# Fitting a minibinder to a DUF3303 domain-containing protein

The site on this DUF3303 domain-containing protein mixes two kinds of chemistry. Its helices and loops expose proline, valine, methionine and leucine among amides, hydroxyls and charges. A binder has to cover the nonpolar surface while leaving the polar groups either a partner or access to water.

Target sequence: MWTHSNQEAVMKFLVKWSINEEQWLPVLKVFSSMTPEQRADTGDNVKLIGRWHETASKTGVAIMETTDLAALDRYLNQWNPLMKVEVAPVLDDEETAALAKGVLADHNH

Starting minibinder, 87 residues: SVKLIEPHPGFDMDALREVHRLVKSAEPKSPKEAAKILEEAVREEVAKRGLTLRNMKVIPAEDKKTYFVVAEIDGKGVMLELNLDEN

Predicted starting complex, target first:
């Protein structure tokens, strides 16, 4: 039952990680031993949009959505003892198009 | 069987063997129950050794026999692997 929803905009984040050399094969073993449901589970209030791995460089990227930055941070902190994690806000095509209209208006003086 | 996937100066193989013994002796009836008992056993062993535990996650493997623990103990990342069907 939904009595109230958060009216704040859902924000999208690019998450990039890099796994240290000595930890890479163990982390890969854990990941491959999980179920699809476990791999998709990013905790409460965080939605995994997509995740891509570059195993040759021991890195990866994901797009995640949340209205609660602390929830994203809690999820990422479960893994950051084993890897370095970078996070940046991003926009999709429609969001970027809307922003661009404002930027172009500012440049018309 | 048990394995420290990554060495740790304070949480060693003796600690892991004790955790393994405790979980097996509890005879958990499901992966969910095993994971809960494992989490509690790790917390207890870390506390007994005077160590600090943060950010622990227990991951039951798809095979329902293997359990991984990822955690931060005394500021260092730790990965544990326990198989509950073996001694």
């Amino acid at each position: 039952m939904w009595t109230h929803s958060n009216q704040e905009a859902v924000m999208k984040f690019l998450v990039k990680w890099s796994i240290n050399e000595e930890q890479w094969l163990p982390v890969l073993k854990v990941f491959s031993s999980m179920t699809p449901e476990q791999r998709a589970d990013t905790g409460d209030n965080v939605k995994l949009i997509g995740r891509w791995h570059e195993t040759a460089s021991k890195t990866g990227v994901a797009i995640m959505e949340t209205t609660d930055l602390a929830a994203l941070d809690r999820y990422l902190n479960q893994w950051n003892p084993l890897m370095k994690v970078e996070v940046a806000p991003v926009l999709d095509d429609e969001e970027t198009a809307a922003l661009a209209k404002g930027v172009l208006a500012d440049h018309n003086h | 069987s048990v394995k420290l996937i990554e060495p740790h100066p304070g949480f060693d193989m003796d600690a892991l063997r004790e955790v393994h013994r405790l979980v097996k002796s509890a005879e958990p009836k499901s992966p969910k129950e095993a994971a809960k008992i494992l989490e509690e056993a790790v917390r207890e062993e870390v506390a007994k050794r005077g160590l600090t535990l943060r950010n622990m996650k227990v991951i039951p493997a798809e095979d329902k026999k293997t359990y991984f623990v990822v955690a931060e103990i005394d500021g260092k990342g730790v990965m544990l692997e326990l198989n509950l069907d073996e001694n």

All structures and binding outcomes here come from prediction, and none has been measured. Each trial applies one or two swaps to the current lead, the best-ranked design at that point. Swaps always refer to binder positions.

## The binder's sheet and flanking loops

Trial 1 is E6Q+F68W. Binder Glu6, in a loop, hydrogen-bonds to target Gln23, and Phe68 on the third strand rests against target Val30 and Ser33. The predicted effect on binding is strongly unfavorable. The variant cannot be placed reliably on the target. The larger indole may fit poorly, but this pair cannot separate that from the loss of charge at position 6.

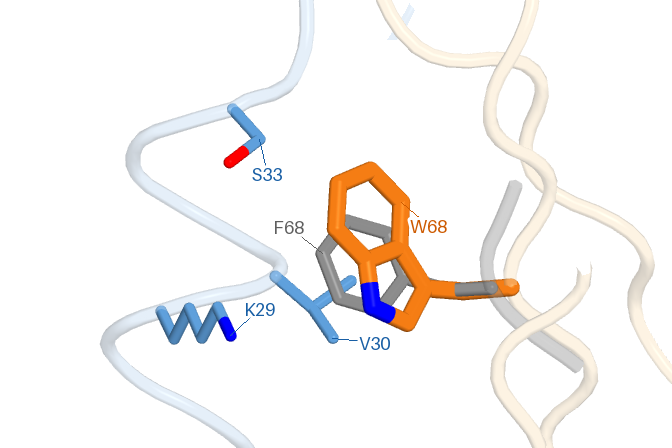
F68W beside target Lys29, Val30 and Ser33, with the old side chain gray, the new one orange and target residues blue. Only one of the repeated predictions is pictured each time, with dashes for its possible hydrogen bonds; some don't hold up in repeat predictions, and the text doesn't count them.

Trial 2, P7N+A26G, changes a loop proline and an alanine in the binder's first helix, neither in steady contact with the target. Following these swaps, predicted binding is essentially unaltered, and the starting design stays. The new residues also make no lasting contact. Binder Lys3 moves near the like-charged target Lys29, and Glu6 loses its hydrogen bond to target Gln23, hinting that this bond contributes little.

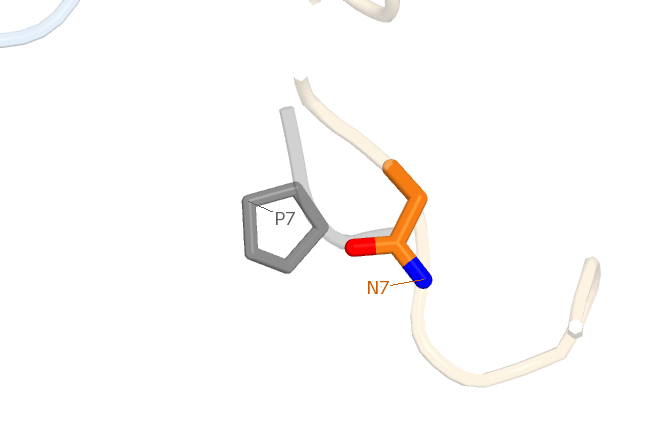
P7N, with no target residue close enough to be drawn.

Trial 3 is E62T+G77V. Binder loop residue Glu62 shares a backbone-to-backbone hydrogen bond with target Ser33 and lies against Thr35. Gly77, on the binder's fourth strand, grazes target Pro81 and Leu82. On a quick pass, the pair seems to hurt predicted binding. No dependable bound arrangement emerges. Both new side chains branch next to the backbone, which could strain the loop or crowd the strand.

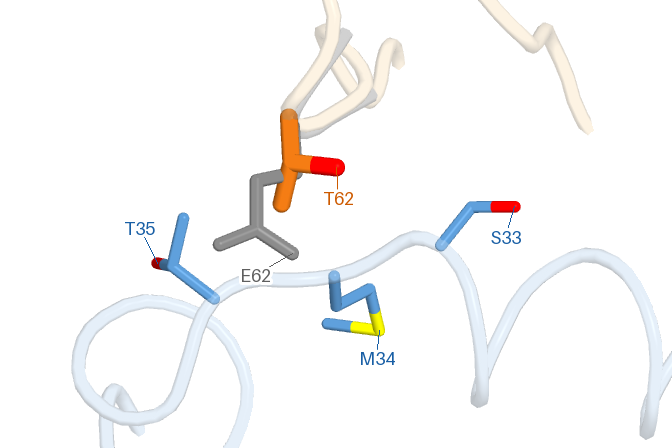
E62T beside target Ser33, Met34 and Thr35.

Trial 4, K57R+E62Y, replaces the same glutamate next to target Ser33 and Thr35, along with second-strand Lys57, which brushes target Gln78. Scoring suggests poorer predicted binding. The placement is too uncertain to read contacts from. Arginine keeps the positive charge, so trading an acid for an aromatic ring is the more drastic change, though either swap could be responsible.

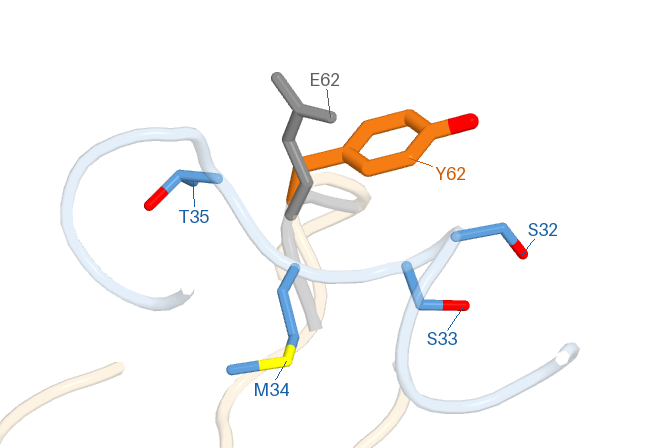
E62Y beside target Ser32, Ser33, Met34 and Thr35.

Trial 5 is V70M+M79I, on the binder's third and fourth strands. Val70 touches target Leu82, while Met79 covers target Pro26, Val27 and Leu82. Carrying both swaps, the binder is predicted to bind far better and becomes the current lead.

Met70 reaches target Trp79 as well as Leu82, and Ile79 adds target Val30 to the methionine's partners. Elsewhere, the backbone of binder Gly77 gains a hydrogen bond to target Gln23, binder Ile59 leaves target Trp79, and binder Lys3 approaches target Lys29. A long, flexible side chain beside a compact, branched one probably fills this hydrophobic patch more completely. The credit belongs to the pair.

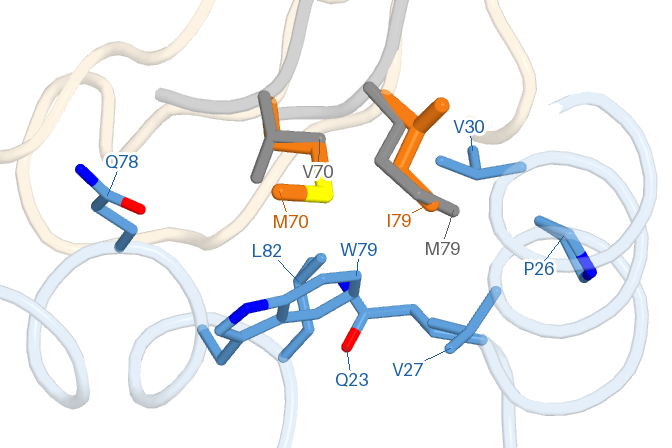
V70M+M79I among target Pro26, Val27, Val30, Trp79 and Leu82.

## The second strand and its surroundings

Trial 6 is I59E alone. In the current lead, Ile59 on the second strand sits against target Met34. Modelled effect on binding: unfavorable. Glu59 still touches Met34 and adds a hydrogen bond to target Gln38, while binder Met70 picks up target Val30 and binder Lys57 loses target Gln78. Stripping water from a carboxylate beside a methionine likely costs more than the new bond returns.

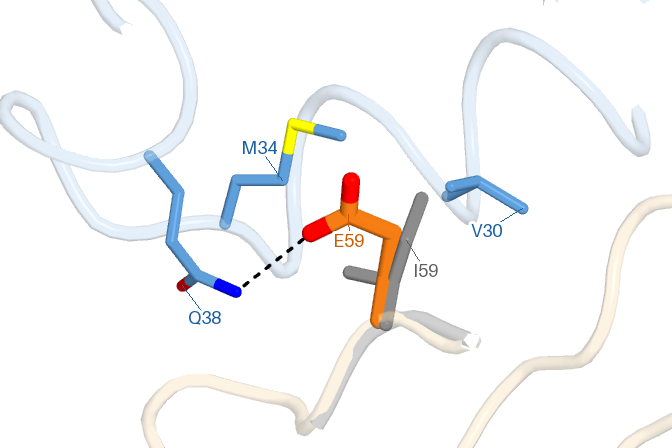
I59E beside target Val30, Met34 and Gln38.

Trial 7 is R54K+P60L. Binder loop residue Arg54 has no steady partner, and second-strand Pro60 hydrogen-bonds through its backbone to target Gln38. After the swaps, computed binding is about the same, and neither is kept. Lys54 remains unengaged and Leu60 preserves the bond, as is reasonable for a contact made by the main chain.

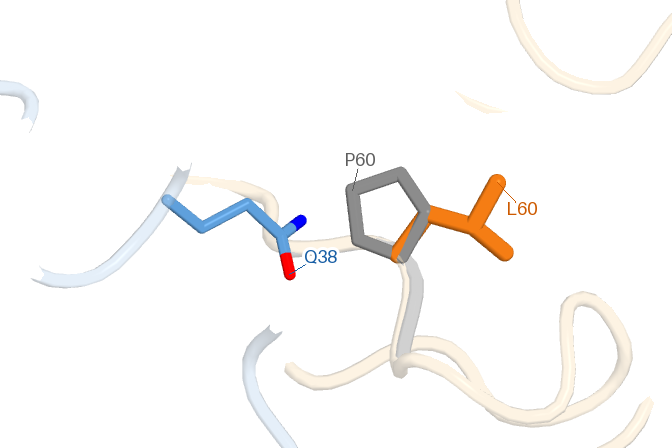
P60L beside target Gln38.

Trial 8 is E62Q+G77L. Binder Glu62 meets target Ser33 and Thr35, and the Gly77 backbone now bonds to target Gln23. At first look, the pair seems to hurt predicted binding badly. Gln62 keeps the glutamate's contacts, whereas Leu77 gives up the hydrogen bond and leans on target Gln23 and Leu82.

Binder Lys57 gains a hydrogen bond to target Gln78, but binder Asn55, Glu72 and Ile79 part from target Asn77, Pro81 and Pro26, respectively. These scattered losses suggest that bulk at position 77 shifts the surfaces apart, although the missing charge at 62 may also matter.

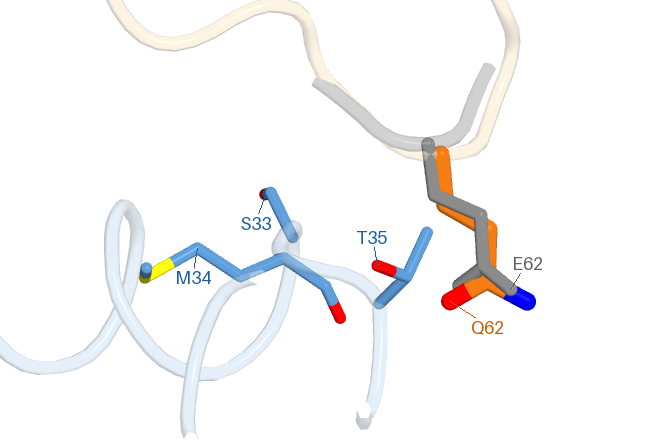
E62Q beside target Ser33, Met34 and Thr35.

Trial 9, I59L+E72L, replaces the binder isoleucine facing target Met34 and the third-strand glutamate facing target Pro81. Scoring points to much poorer predicted binding. Both leucines retain those partners, and Leu59 also touches target Gln38. The contacts do not explain the drop.

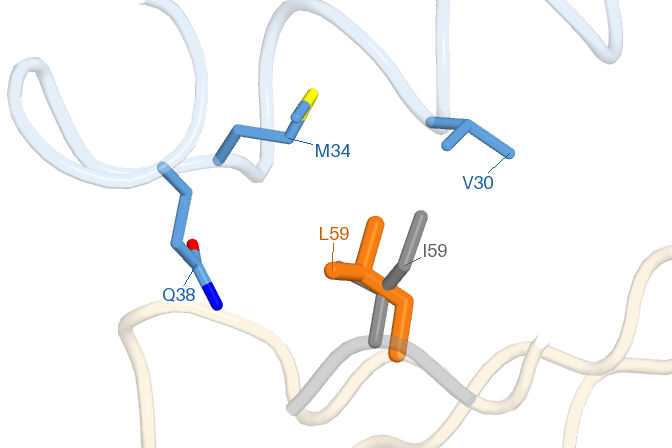
I59L beside target Val30, Met34 and Gln38.

## Along the target helix from Glu22 to Ser33

Trial 10 is F68V+E81Y. Binder Phe68 lies over target Val30 and Ser33, and fourth-strand Glu81 forms a salt bridge with target Lys29. With these swaps, the binder is expected to bind far worse than the current lead. It finds no well-defined position on the target. Shrinking the ring to a valine and removing the acid plausibly takes away both surface coverage and charge pairing.

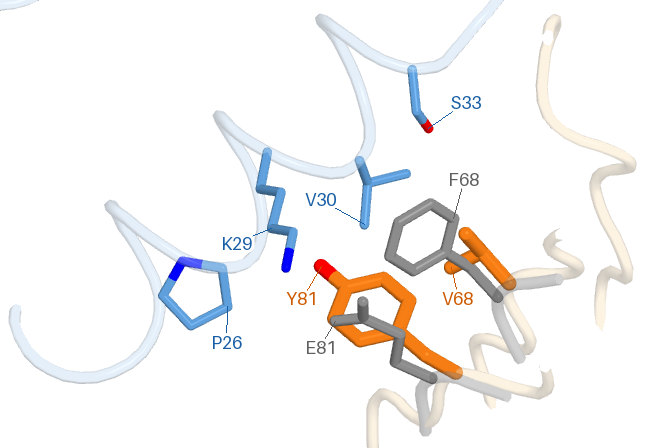
F68V+E81Y beside target Pro26, Lys29, Val30 and Ser33.

Trial 11, V78A, trims a fourth-strand valine that only skims target Gln23 and Leu82. The prediction shows no appreciable effect on binding, and the valine stays. Ala78 is just as marginal, while binder Glu6 comes to rest on target Gln23. Side chains alternate faces along a strand, so this neighbor of binder Ile79 probably points away from the interface.

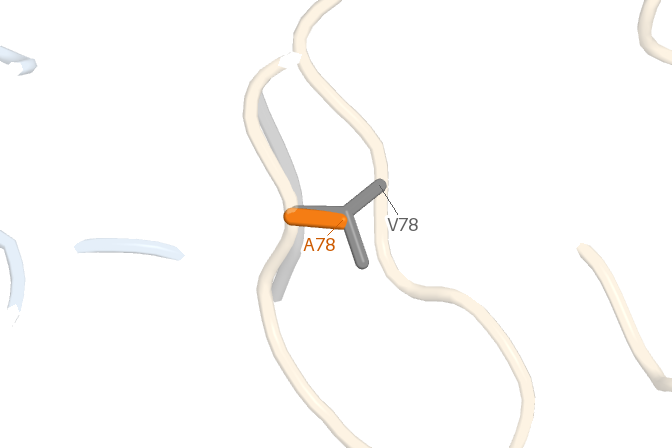
V78A, with no target residue near enough to appear.

Trial 12 is E62S+F68V. The binder's glutamate contacts target Ser33 and Thr35, and its phenylalanine contacts target Val30 and Ser33. Following the swaps, predicted binding is sharply reduced. The modelled complex is too uncertain to interpret. Shortening both side chains may leave the area around target Ser33 poorly supported, with the share of each swap unknown.

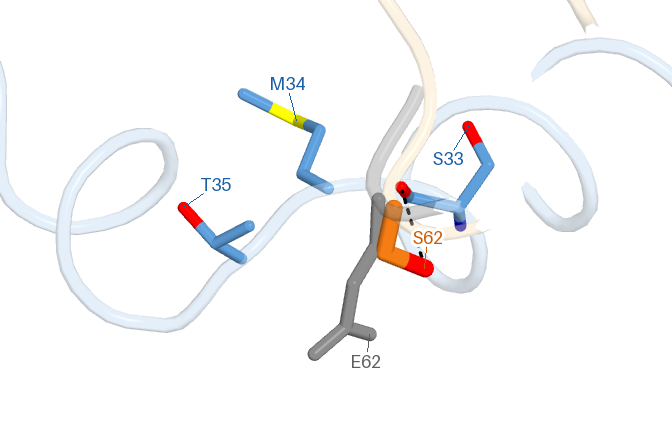
E62S beside target Ser33, Met34 and Thr35.

Trial 13 is I5L+P60D. Binder loop residue Ile5 touches target Pro26, and Pro60 has its backbone bond to target Gln38. On a quick read, the pair seems to help predicted binding, and both swaps enter the current lead.

Leu5 stays against Pro26. Asp60 keeps the backbone bond and adds a side-chain hydrogen bond to Gln38, while binder Glu6 and Ala61 settle against target Glu22 and Ser33, respectively. Aspartate can accept a bond from the glutamine amide, which the leucine of trial 7 cannot. That could explain the gain, but I5L may contribute too.

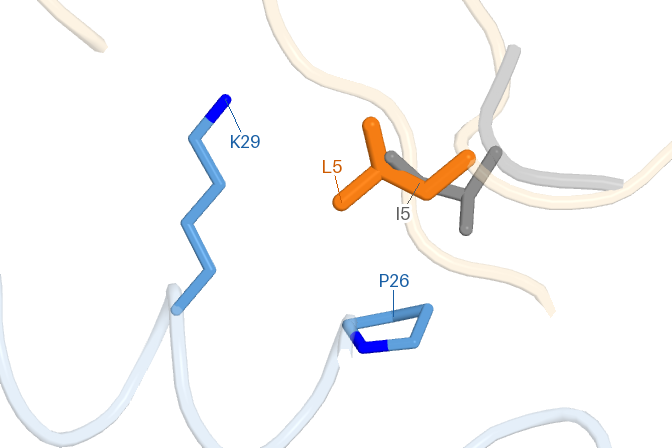
I5L beside target Pro26 and Lys29.

Trial 14 is L5Y+F68P. Binder Leu5 meets target Pro26, and Phe68 now spans target Lys29, Val30 and Ser33. Scoring suggests far poorer binding in the model. Tyr5 keeps Pro26 and both touches and hydrogen-bonds to Lys29, but Pro68 reaches only Val30. Binder Ile79 loses target Val30, and binder Lys3 moves away from target Lys29. Proline lacks the backbone NH used in strand pairing, so it may distort the sheet as well as cover less surface.

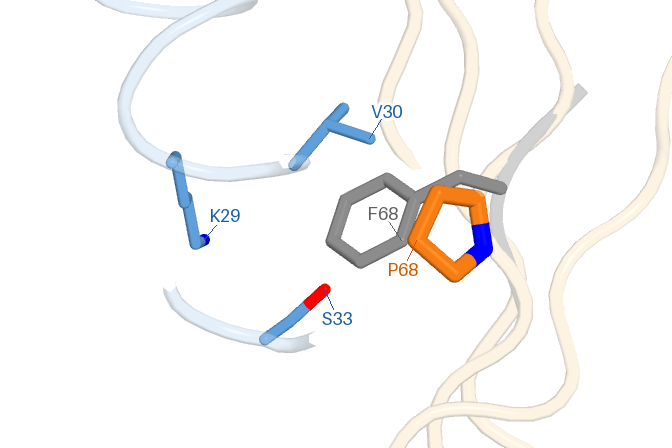
F68P beside target Lys29, Val30 and Ser33.

Trial 15, F68L+E81P, replaces the binder ring lying across target Lys29, Val30 and Ser33, and the glutamate paired with that lysine. Carrying these swaps, the binder is predicted to bind far worse than the current lead. No trustworthy complex results. Leucine is hydrophobic but lacks a broad flat face, and proline removes the charge and may disrupt the fourth strand. Either could contribute.

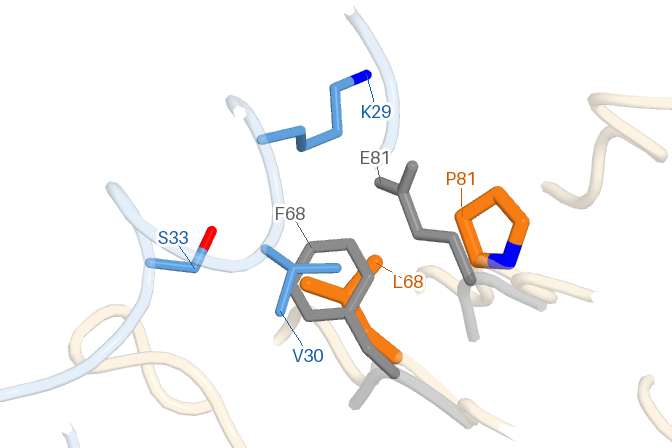
F68L+E81P beside target Lys29, Val30 and Ser33.

Trial 16 is F68W by itself, again at the phenylalanine facing target Lys29, Val30 and Ser33. Computed effect on binding: unfavorable. Trp68 still touches Lys29 and Val30, but meets Ser33 through a hydrogen bond instead of close packing. With the swap isolated, the likely reading is that phenylalanine's size and shape suit this surface better than a larger ring with a polar NH.

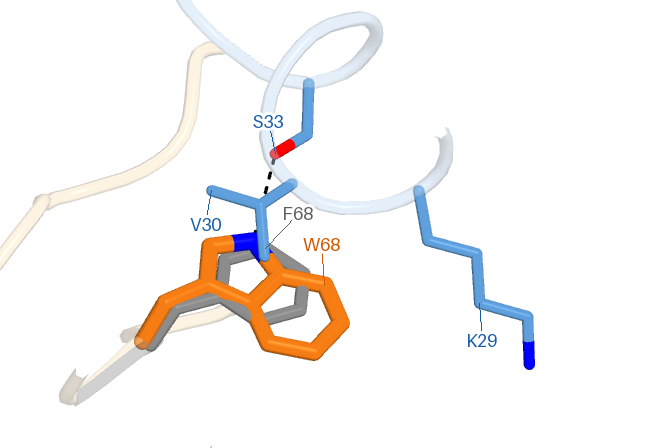
F68W beside target Lys29, Val30 and Ser33.

Trial 17 is F68Y+I79R. Binder Phe68 has the same partners, and Ile79 nestles among target Pro26, Val27, Val30 and Leu82. After these swaps, expected binding is greatly reduced. The variant has no reliable docking arrangement. A long, charged arginine in a nonpolar patch is the likelier cause, though the tyrosine hydroxyl is not tested separately.

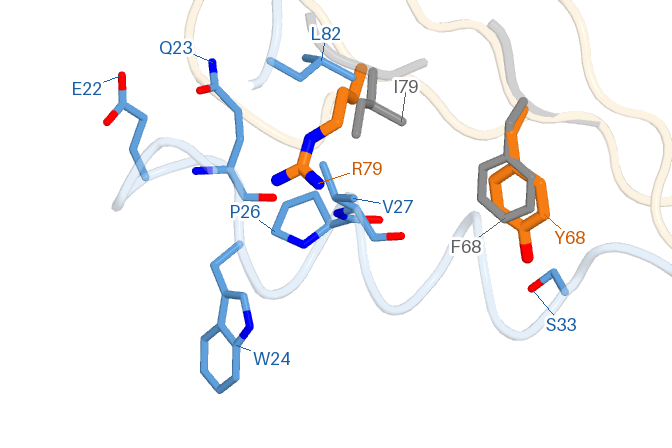
F68Y+I79R laid onto the earlier design's pose, near target Gln23, Pro26, Val27, Ser33 and Leu82.

Trial 18 is G77V+I79E. Binder Gly77 bonds through its backbone to target Gln23, and Ile79 fills the patch around target Val27 and Leu82. A quick pass suggests that the pair severely hurts predicted binding. No contacts can be assigned with confidence. Together with trial 17, this suggests that the patch disfavors charge of either sign, although valine at 77 also appears in the unfavorable trial 3.

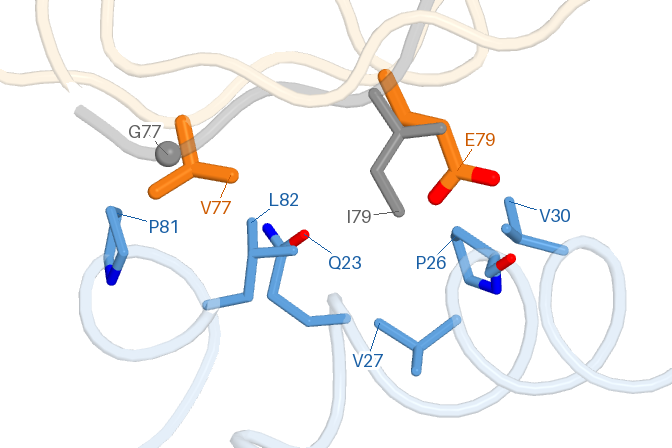
G77V+I79E among target Gln23, Pro26, Val27, Val30, Pro81 and Leu82.

Trial 19, E6L, changes the binder loop glutamate that rests against target Glu22. Scoring suggests better predicted binding, and the variant becomes the current lead. Leu6 touches target Glu22, Gln23 and Pro26, while binder Gly77 loses its backbone bond to Gln23. Leucine probably helps by removing an acid from beside another acid and by covering the proline ring and nearby side-chain carbons. The glutamine of trial 1 also removes the charge, but its effect is confounded by F68W.

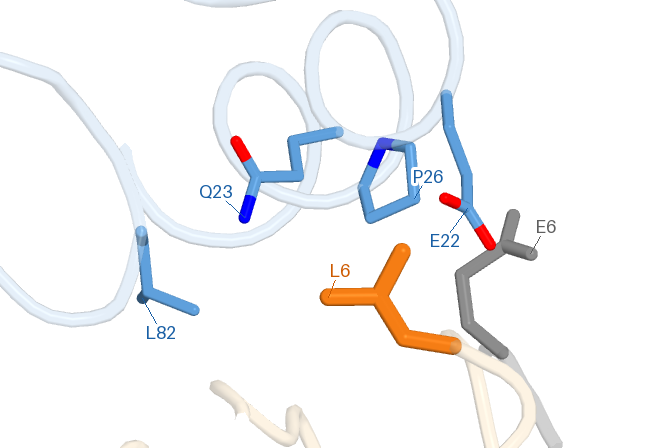
E6L beside target Glu22, Gln23, Pro26 and Leu82.

## The whole interface

The best design of the series carries I5L+E6L+P60D+V70M+M79I. It is predicted to bind far better than the start, with a confidently modelled interface.

Final sequence: SVKLLLPHPGFDMDALREVHRLVKSAEPKSPKEAAKILEEAVREEVAKRGLTLRNMKVIDAEDKKTYFVMAEIDGKGVILELNLDEN

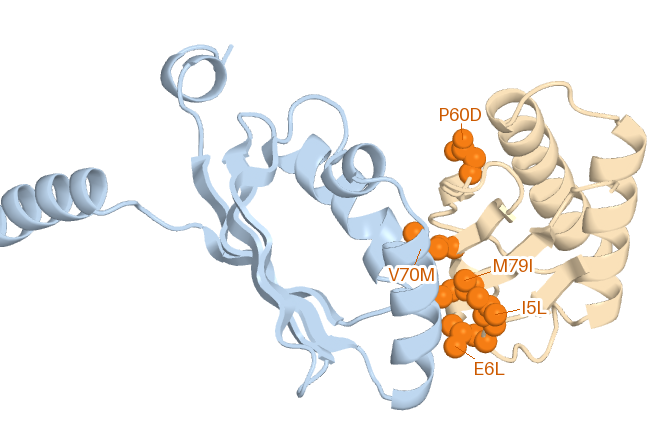
The final complex, with the target pale blue, the binder pale orange and side chains that differ from the start as orange spheres.

The predictions favor a closely fitted hydrophobic center on the binder's sheet. Binder Ile79 covers target Pro26, Val27, Val30 and Leu82, Met70 extends to target Trp79 and Leu82, and Phe68 lies across target Lys29, Val30 and Ser33. Leucines at binder positions 5 and 6 continue this surface around target Pro26, with the benefit isolated only for Leu6.

At the rim, the favored design pairs binder Asp60 with target Gln38 and binder Glu81 with target Lys29. It also retains binder Ile59 against target Met34, Glu62 by target Ser33 and Thr35, Glu72 against target Pro81, and a glycine at binder position 77. Most of that evidence comes from paired swaps. Binder positions 7, 26, 54 and 78 make little or no contact and tolerate the changes tried.

The predictions argue against replacing binder Phe68, placing an acid at 59 or either charge at 79, adding bulk at 77, or putting proline into the strands at 68 or 81. An added hydrogen bond is not enough in itself: Glu59 and Trp68 each make one, and each lowers predicted binding.